Designing a minibinder against a DUF3892 domain-containing protein

The most distinctive feature of this binding site is a single leucine on a target helix. Five residues of the starting binder, drawn from two of its helices, crowd around it. Polar groups surround that greasy spot, on the target's neighbouring helices, strands and loops, so a binder here has to satisfy both kinds of chemistry.

The target is a DUF3892 domain-containing protein, and the binder is a 93-residue minibinder. Structures and outcomes alike are computed: every change in binding described here is predicted, and none has been measured.

Target: MSERKQISCINKNDRSSAYERIASVGGTHNGLRWKLSLSTAILAIENKTSSFYTSVGGHVRNVIVSTRNGVKYLKTEADHDTPDNLLSLPECP

Starting binder: QSALEEIFEIVVVILKKVDPDVDVQYEPPSVYNADTLIDFVADAFRKDDRRLARRFIRALERAYETIKDHFSDEERKEFEEFIEKVKKKLGLN

Predicted complex (target, then binder):
């Protein structure tokens, strides 16, 4: 099984599209901060080297890869389309 | 350099996919440059393990095609040049 990590923060870019606005995802795992580019996180999920989840208000949601207009992006299982649950996370330090 | 750091992250993901037993320790180099990353990849493979090296290159190329739309034109050129230099270093021209 791949390593399971909580995403608790993101870094946003200045793009107008919500599908493209996440630049990086990050959190704390085993007491150490981590941060990955969006591309690396997508590849980690697809190659099964890591899996990610969010935990907000006691609700745990898996992070999945989705595609829009041929371009891959991340969202939670609870998101219908745009990655609104991820976009609501605070900025990574 | 953010592009080289992202390439390193992706390389680690792909190395772990193709060789789950590889001992890739988190020791960020003091200076990220292309030659250092090429040597890092070359050191991950034994001299005569060409089958594993080919699997790595194919997986790296597939990963790049999956996420290349997230890169600028300059970053795409840098990644493509890295892949070609690694192929030459591994003897897979």
């Amino acid at each position: 099984m791949s390593e399971r990590k909580q995403i608790s923060c993101i870094n946003k870019n200045d793009r107008s599209s919500a599908y493209e606005r996440i630049a990086s995802v990050g959190g704390t795992h085993n007491g150490l901060r981590w941060k990955l580019s969006l591309s690396t996180a997508i590849l980690a999920i697809e190659n099964k080297t890591s899996s990610f989840y969010t935990s907000v208000g006691g609700h745990v949601r898996n992070v999945i890869v989705s595609t829009r207009n041929g371009v891959k992006y991340l969202k939670t299982e609870a998101d219908h389309d745009t990655p609104d649950n991820l976009l609501s996370l605070p900025e990574c330090p | 350099q953010s592009a080289l750091e992202e390439i390193f992250e992706i390389v680690v993901v792909i190395l772990k996919k193709v060789d789950p037993d590889v001992d890739v320790q988190y020791e960020p180099p003091s200076v990220y440059n292309a030659d250092t990353l090429i040597d890092f990849v070359a050191d991950a493979f034994r001299k005569d393990d060409r089958r594993l090296a080919r699997r790595f290159i194919r997986a790296l190329e597939r990963a790049y095609e999956t996420i290349k739309d997230h890169f600028s034109d300059e970053e795409r050129k840098e990644f493509e040049e890295f892949i070609e230099k690694v192929k030459k270093k591994l003897g897979l021209n």

The central leucine is the target's Leu43. In the starting model, the binder's Ile10 and Val13 (helix 1) and Ala63, Thr66 and Ile67 (helix 3) pack against it. Around them, binder Glu6 and Glu9 hydrogen-bond near target Ser37, Lys17 reaches target Asn47, and His70 bonds to the backbone of target Lys72. Each round makes two substitutions in the incumbent, the best design so far. A pair predicted to improve binding is carried forward whole; any other pair is dropped.

Round 1. Q: We are deciding which designs to keep, so should the K17R/A63G variant bind the target worse than the incumbent? Lys17, on helix 1, hydrogen-bonds to target Asn47 and packs against it; Ala63, on helix 3, packs on Leu43.

A: Yes, far worse, by prediction. Arg17 still reaches Asn47, now through its backbone, but Gly63 scarcely meets Leu43, and neighbouring Thr66 loses its packing on Leu43 and Lys72. Glycine has no side chain to offer a greasy surface, which may be part of the problem, though the pair can't be separated.

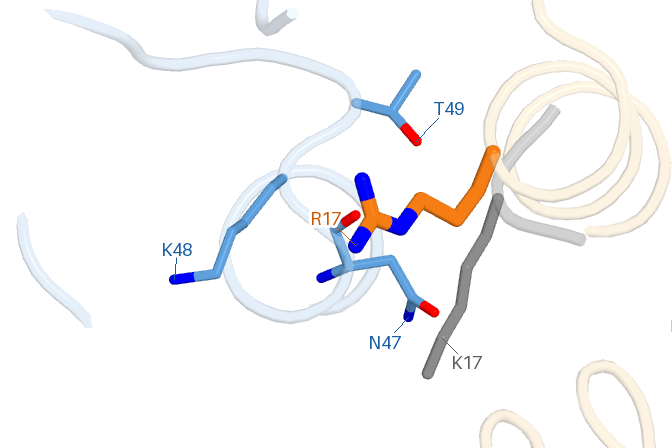
K17R beside target residues Asn47, Lys48 and Thr49, with the old side chain in gray, the new one in orange and the target in blue. Dashes in these pictures mark polar contacts in a single prediction; the discussion ignores those that don't recur across predictions.

Round 2. Q: Does I10V/H70T make the modelled association less stable? Ile10 packs on Leu43 from helix 1, while His70, on helix 3, hydrogen-bonds to the backbone of target Lys72.

A: Yes, much less stable, by prediction. The model finds no placement it trusts, so there are no new contacts to read. Both new side chains are smaller than the old ones, and lost reach is a plausible cause.

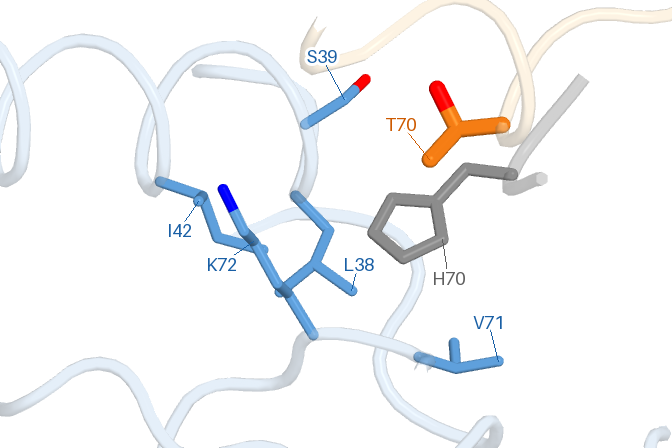
H70T near target residues Leu38, Ser39, Ile42, Val71 and Lys72.

Round 3. Q: Is K17H/I67D a predicted upgrade over the incumbent? Lys17 contacts Asn47 as before, and Ile67, on helix 3, packs on target Ser39 and Leu43.

A: No, it's a steep predicted downgrade, again without a reliable pose. Asp67 would bring a negative charge to a position that faces Leu43, a poor match for a nonpolar side chain. That is an inference, and K17H may contribute too.

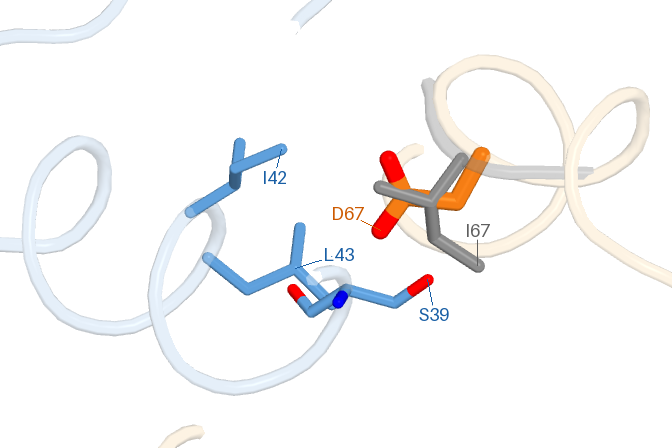
I67D, with the variant laid onto the earlier design's pose, near target residues Ser39, Ile42 and Leu43.

Round 4. Q: Rank A59L/D69P against the incumbent: which is predicted to bind more strongly? Both positions are on helix 3. Ala59 has no steady contact with the target, and Asp69 only grazes target Gly70 and Val71.

A: The variant comes out stronger in the prediction, and it becomes the incumbent. Pro69 now packs on Val71, while Leu59 still has no steady target contact. Trading a charged side chain for a nonpolar one beside a valine makes sense, but the contribution of A59L is unknown.

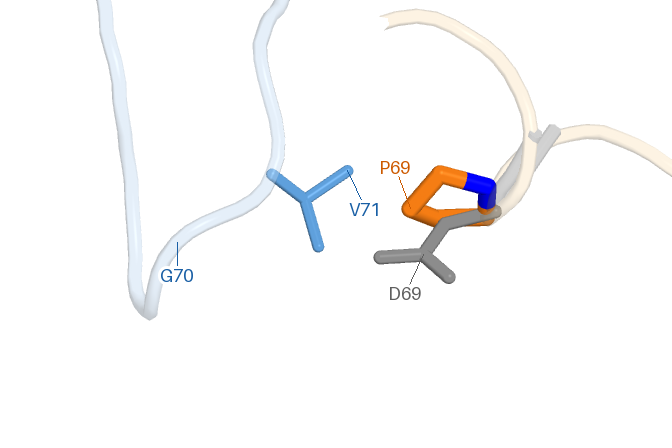
D69P beside target residues Gly70 and Val71.

Round 5. Q: Would K17L/A63I help or hurt the predicted interaction? In the new incumbent, Lys17 packs on Asn47 without a steady hydrogen bond, and Ala63 still packs on Leu43.

A: Hurt, and badly, according to the model, which offers no dependable pose. Leucine gives polar Asn47 little to work with, and isoleucine is much bulkier than the alanine it replaces. Either could matter.

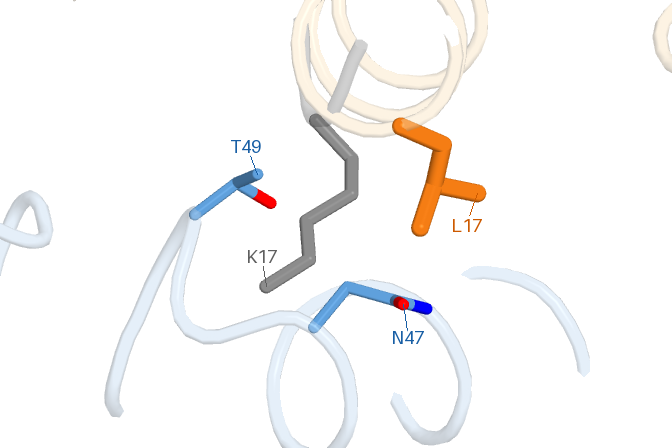
K17L near target residues Asn47 and Thr49.

Round 6. Q: Should the E9F/F71Y variant bind worse than the incumbent? Glu9, on helix 1, packs on target Leu36 and Thr40 and hydrogen-bonds to Thr40 and to both the side chain and backbone of Ser37. Phe71, in a loop, just brushes target Ser39.

A: Yes, far worse, by prediction, and the complex can't be placed with confidence. Phenylalanine's side chain cannot hydrogen-bond, so Glu9's polar contacts would have no replacement. F71Y adds only a hydroxyl, but its share is untested.

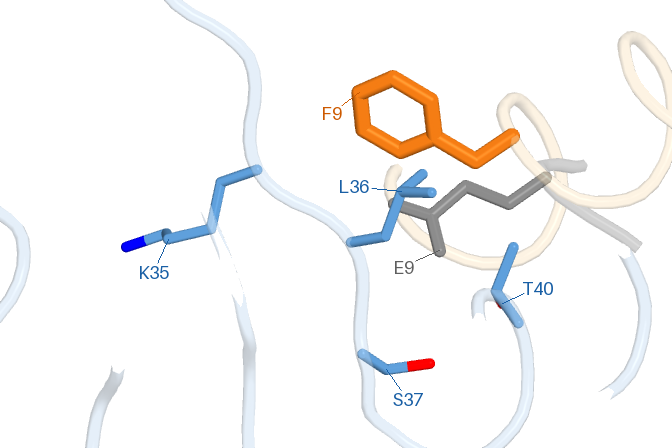
E9F near target residues Lys35, Leu36, Ser37 and Thr40.

Round 7. Q: Does V13W/K17H make the predicted association less stable? Val13, on helix 1, packs on target Leu43, Ala44 and Asn47; Lys17 also packs on Asn47.

A: Yes, by a wide margin in the prediction, with no trustworthy arrangement to inspect. Tryptophan is far larger than valine and may not fit where Val13 sits. K17H has now appeared in two failed pairs, never alone.

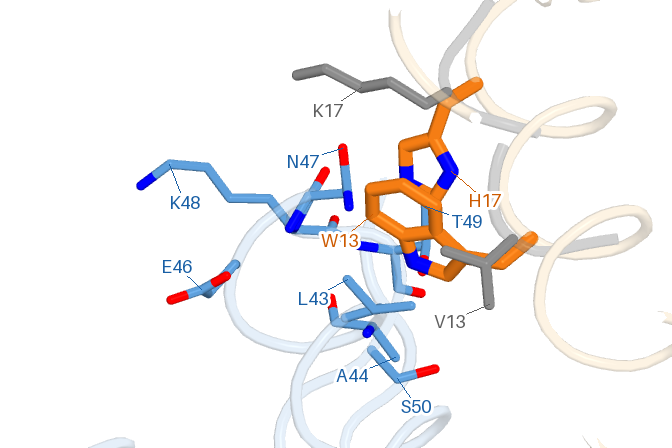
V13W and K17H, with the variant laid onto the earlier design's pose, near target residues including Leu43, Ala44, Asn47 and Thr49.

Round 8. Q: Is E6I/I14F a predicted upgrade? Glu6, on helix 1, hydrogen-bonds to target Ser37 and Ser39 and packs on Ser37. Ile14, on the same helix, lightly touches Asn47.

A: No, it's a large predicted downgrade. The binder adopts a different pose, in which neither Ile6 nor Phe14 keeps a steady target contact. Isoleucine cannot replace Glu6's hydrogen bonds to the two serines, which may be why the old arrangement is lost.

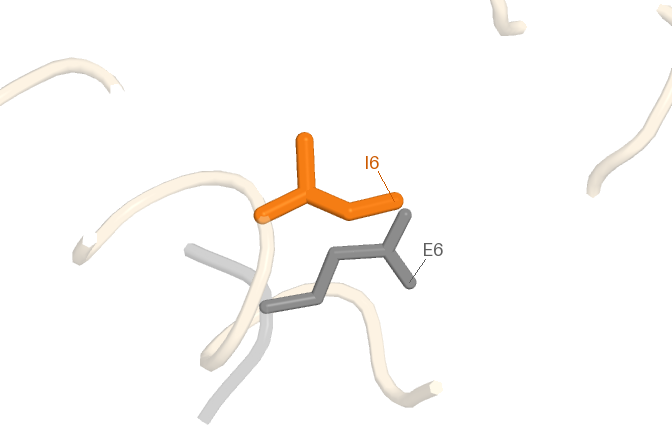
E6I, with the old binder laid onto the new pose and no target residue close enough to be drawn.

Round 9. Q: Rank K16N/T66D against the incumbent: which is predicted to bind more strongly? Lys16, on helix 1, packs on target Thr49; Thr66, on helix 3, packs on Leu43 and Lys72.

A: The incumbent, by a large predicted margin; the variant yields no convincing pose. Aspartate might have been expected to suit positively charged Lys72, but it also puts a charge against Leu43. That cost may dominate, though K16N clouds the reading.

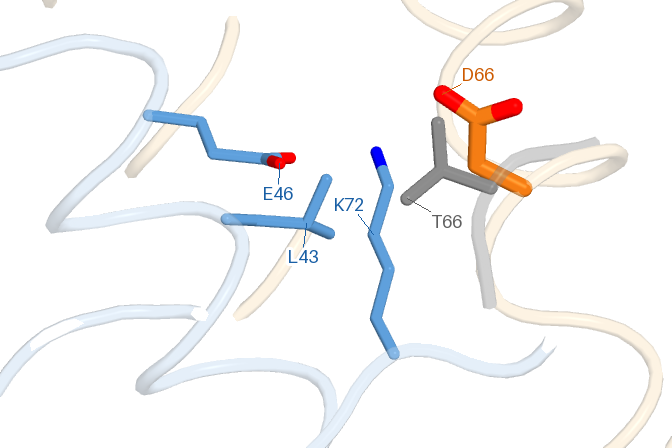
T66D near target residues Leu43, Glu46 and Lys72.

Round 10. Q: Would K17S/I67T help or hurt the predicted interaction? Lys17 packs on Asn47, and Ile67 packs on Ser39 and Leu43.

A: Hurt, severely, in the prediction. Yet Ser17 still packs on Asn47, and Thr67 still meets Ser39 and Leu43. The one listed loss is Thr66's packing on Lys72, which hardly explains so large a drop. Threonine is less greasy than isoleucine, so weaker burial against Leu43 is possible.

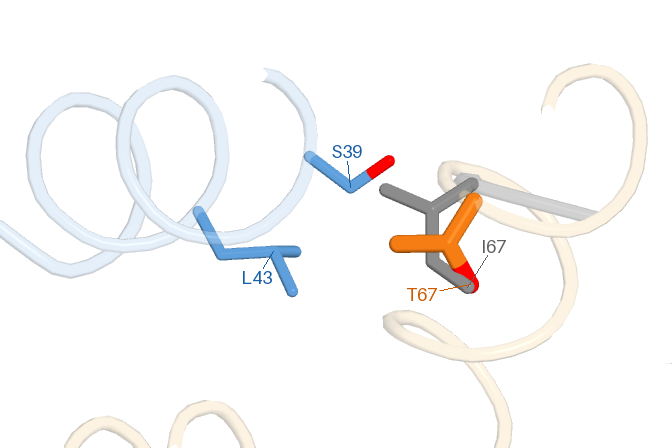
I67T near target residues Ser39 and Leu43.

Round 11. Q: Should the I10H/H70S variant bind worse than the incumbent? Ile10 packs on Leu43, and His70 hydrogen-bonds to the backbone of Lys72.

A: Yes, far worse, by prediction, and the model cannot settle on a pose. Histidine is more polar than isoleucine, a doubtful partner for Leu43, while serine is much shorter than histidine. The two effects are not separable.

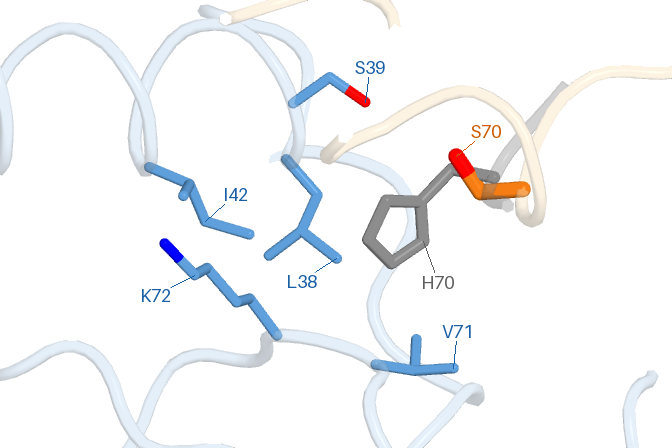
H70S, with the variant laid onto the earlier design's pose, near target residues Leu38, Ser39, Ile42, Val71 and Lys72.

Round 12. Q: Does I10V/V13N make the predicted association less stable? Ile10 packs on Leu43; Val13 packs on Leu43, Ala44 and Asn47.

A: Yes, much less stable in the prediction, with no interface clear enough to describe. Asparagine puts a polar group where a nonpolar one met Leu43 and Ala44, a likely penalty. I10V fails here in a second pairing, still without being isolated.

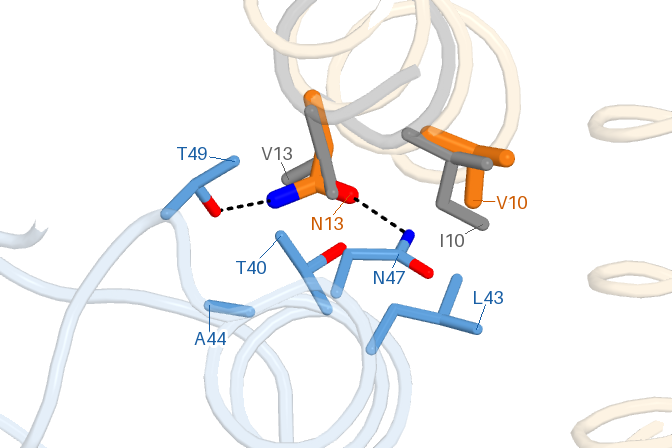
V13N and I10V near target residues Thr40, Leu43, Ala44, Asn47 and Thr49.

Round 13. Q: Is E6F/P69A a predicted upgrade? Glu6 hydrogen-bonds to Ser37 and Ser39 and packs on Ser37, while Pro69, gained in round 4, packs on Val71.

A: No, it's a marked predicted downgrade. Phe6 still packs on Ser37 but makes no hydrogen bonds, and Ala69 still packs on Val71. The lost polar contacts with the serines are the clearest difference, so they are the likelier cause.

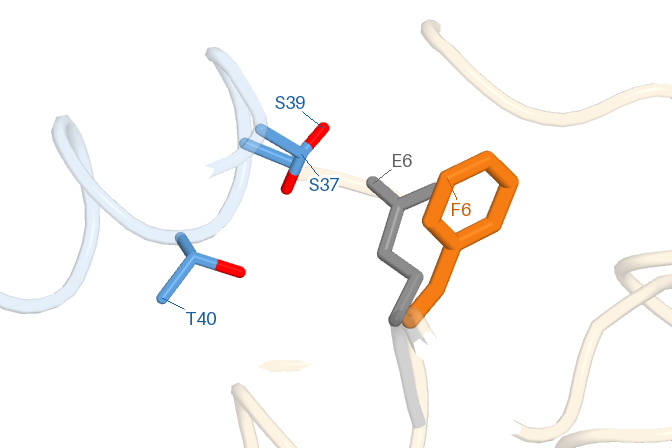
E6F near target residues Ser37, Ser39 and Thr40.

Round 14. Q: Rank V13Y/H70I against the incumbent: which is predicted to bind more strongly? Val13 packs on Leu43, Ala44 and Asn47; His70 hydrogen-bonds to the backbone of Lys72.

A: The incumbent, by far, in the prediction. Tyr13 actually gains hydrogen bonds to Asn47 and Thr49 and keeps its packing on Leu43 and Ala44. But the pose shifts, Ile70 makes only glancing contacts, and Glu9, Lys17 and Thr66 each lose packing. Tyrosine's extra bulk may force that shift.

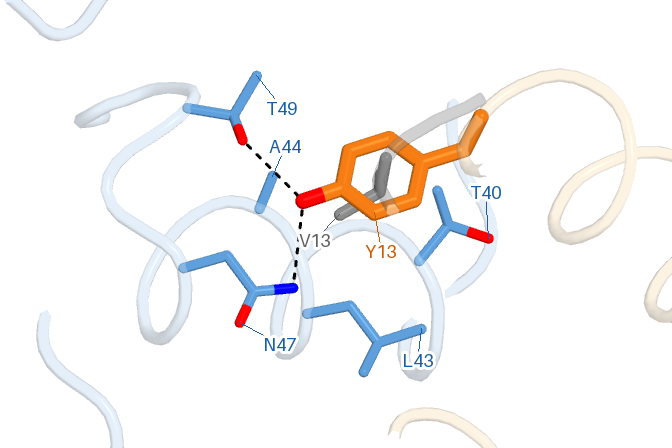
V13Y near target residues Thr40, Leu43, Ala44, Asn47 and Thr49.

Round 15. Q: Would K17E/A63L help or hurt the predicted interaction? Lys17 packs on Asn47, and Ala63 packs on Leu43.

A: Hurt, again heavily, by prediction, and no pose can be relied on. K17E reverses the charge and A63L adds bulk beside Leu43. Crowding is a reasonable suspicion, but the pair leaves it unproven.

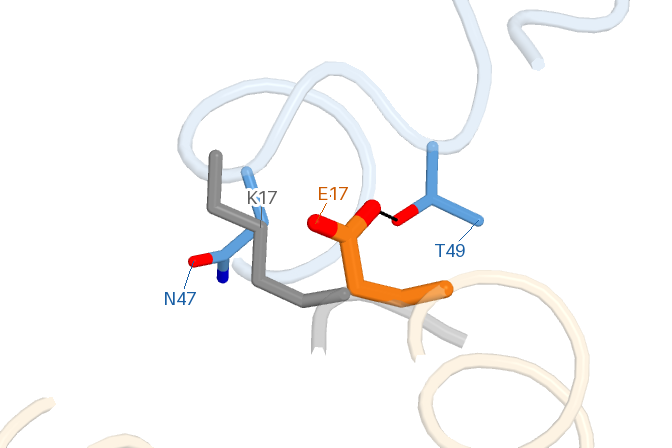
K17E near target residues Asn47 and Thr49.

Round 16. Q: Should the E9Q/I14L variant bind worse than the incumbent? Glu9 packs on Leu36 and Thr40 and hydrogen-bonds around Ser37 and Thr40; Ile14 only skims Asn47.

A: No, it should bind better, by prediction, and it becomes the incumbent. Gln9 keeps the packing and the bond to Thr40, and its side chain bonds to the backbones of both Lys35 and Ser37. Leu14 touches Asn47 as lightly as before. Glutamine is uncharged but still polar, which may suit this spot, though I14L could share the credit.

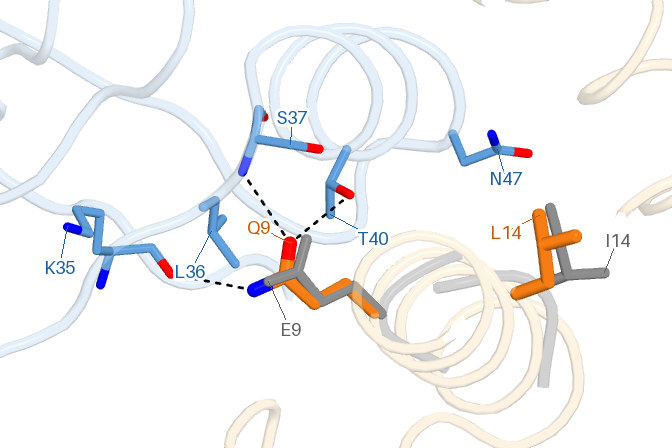
E9Q and I14L near target residues Lys35, Leu36, Ser37, Thr40 and Asn47.

Round 17. Q: Does V11A/F71Y make the predicted association less stable? Val11, on helix 1, has no steady target contact, and Phe71 barely meets Ser39.

A: Yes, much less stable, by prediction. Neither new residue touches the target steadily, and contacts disappear elsewhere: Gln9's bond to Thr40, Thr66's packing on Lys72 and Ile67's on Ser39. The smaller Ala11 may disturb the binder's own packing, but the contacts don't settle it.

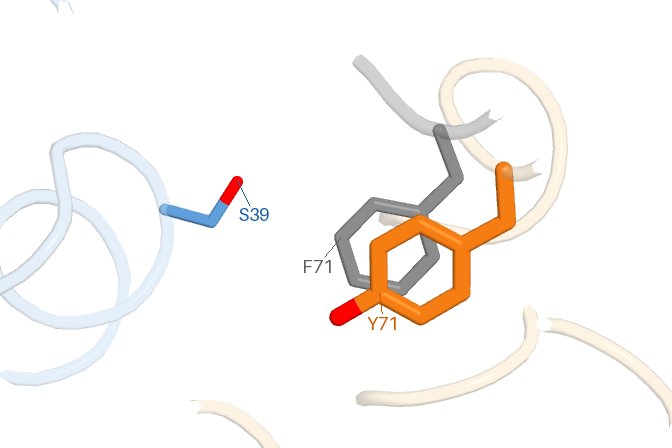
F71Y near target residue Ser39.

The best design overall is therefore the one from round 16, carrying A59L, D69P, E9Q and I14L. It is predicted to bind far more strongly than the starting binder.

Final binder: QSALEEIFQIVVVLLKKVDPDVDVQYEPPSVYNADTLIDFVADAFRKDDRRLARRFIRLLERAYETIKPHFSDEERKEFEEFIEKVKKKLGLN

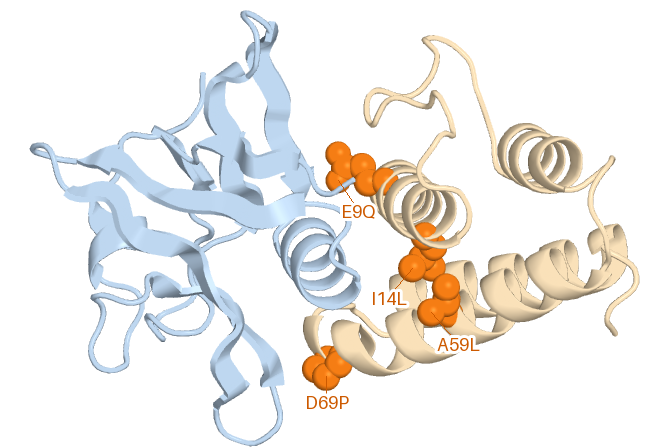
The whole final complex, with the target in pale blue, the binder in pale orange and the side chains that differ from the start as orange spheres.

What does this target want from a binder? The predictions favor a compact nonpolar patch around Leu43, built from Ile10, Val13, Ala63 and Ile67, with Thr66 at its edge. Every substitution tried there sits in a losing pair, whether smaller, larger or more polar. Ala63 fares badly as glycine, isoleucine or leucine, which hints at a close fit. Round 14 adds a caution: new hydrogen bonds at position 13 did not rescue the prediction.

Around that patch, the model favors polar side chains. Position 6 appears to need a hydrogen-bonding group for Ser37 and Ser39, and glutamate is the only residue there without a losing record. Position 9 also wants a polar side chain, with glutamine in the winning pair and phenylalanine in a losing one. His70, which bonds to the Lys72 backbone, is best left alone, since threonine, serine and isoleucine all appear in losing pairs. So is Lys17, where even arginine, which keeps the positive charge, is in a losing pair.

At position 69, beside Val71, proline looks better than aspartate, and alanine is unresolved. Nearly all of these lessons come from paired substitutions, so they are best treated as leads. The next useful step would be to test the changes one at a time.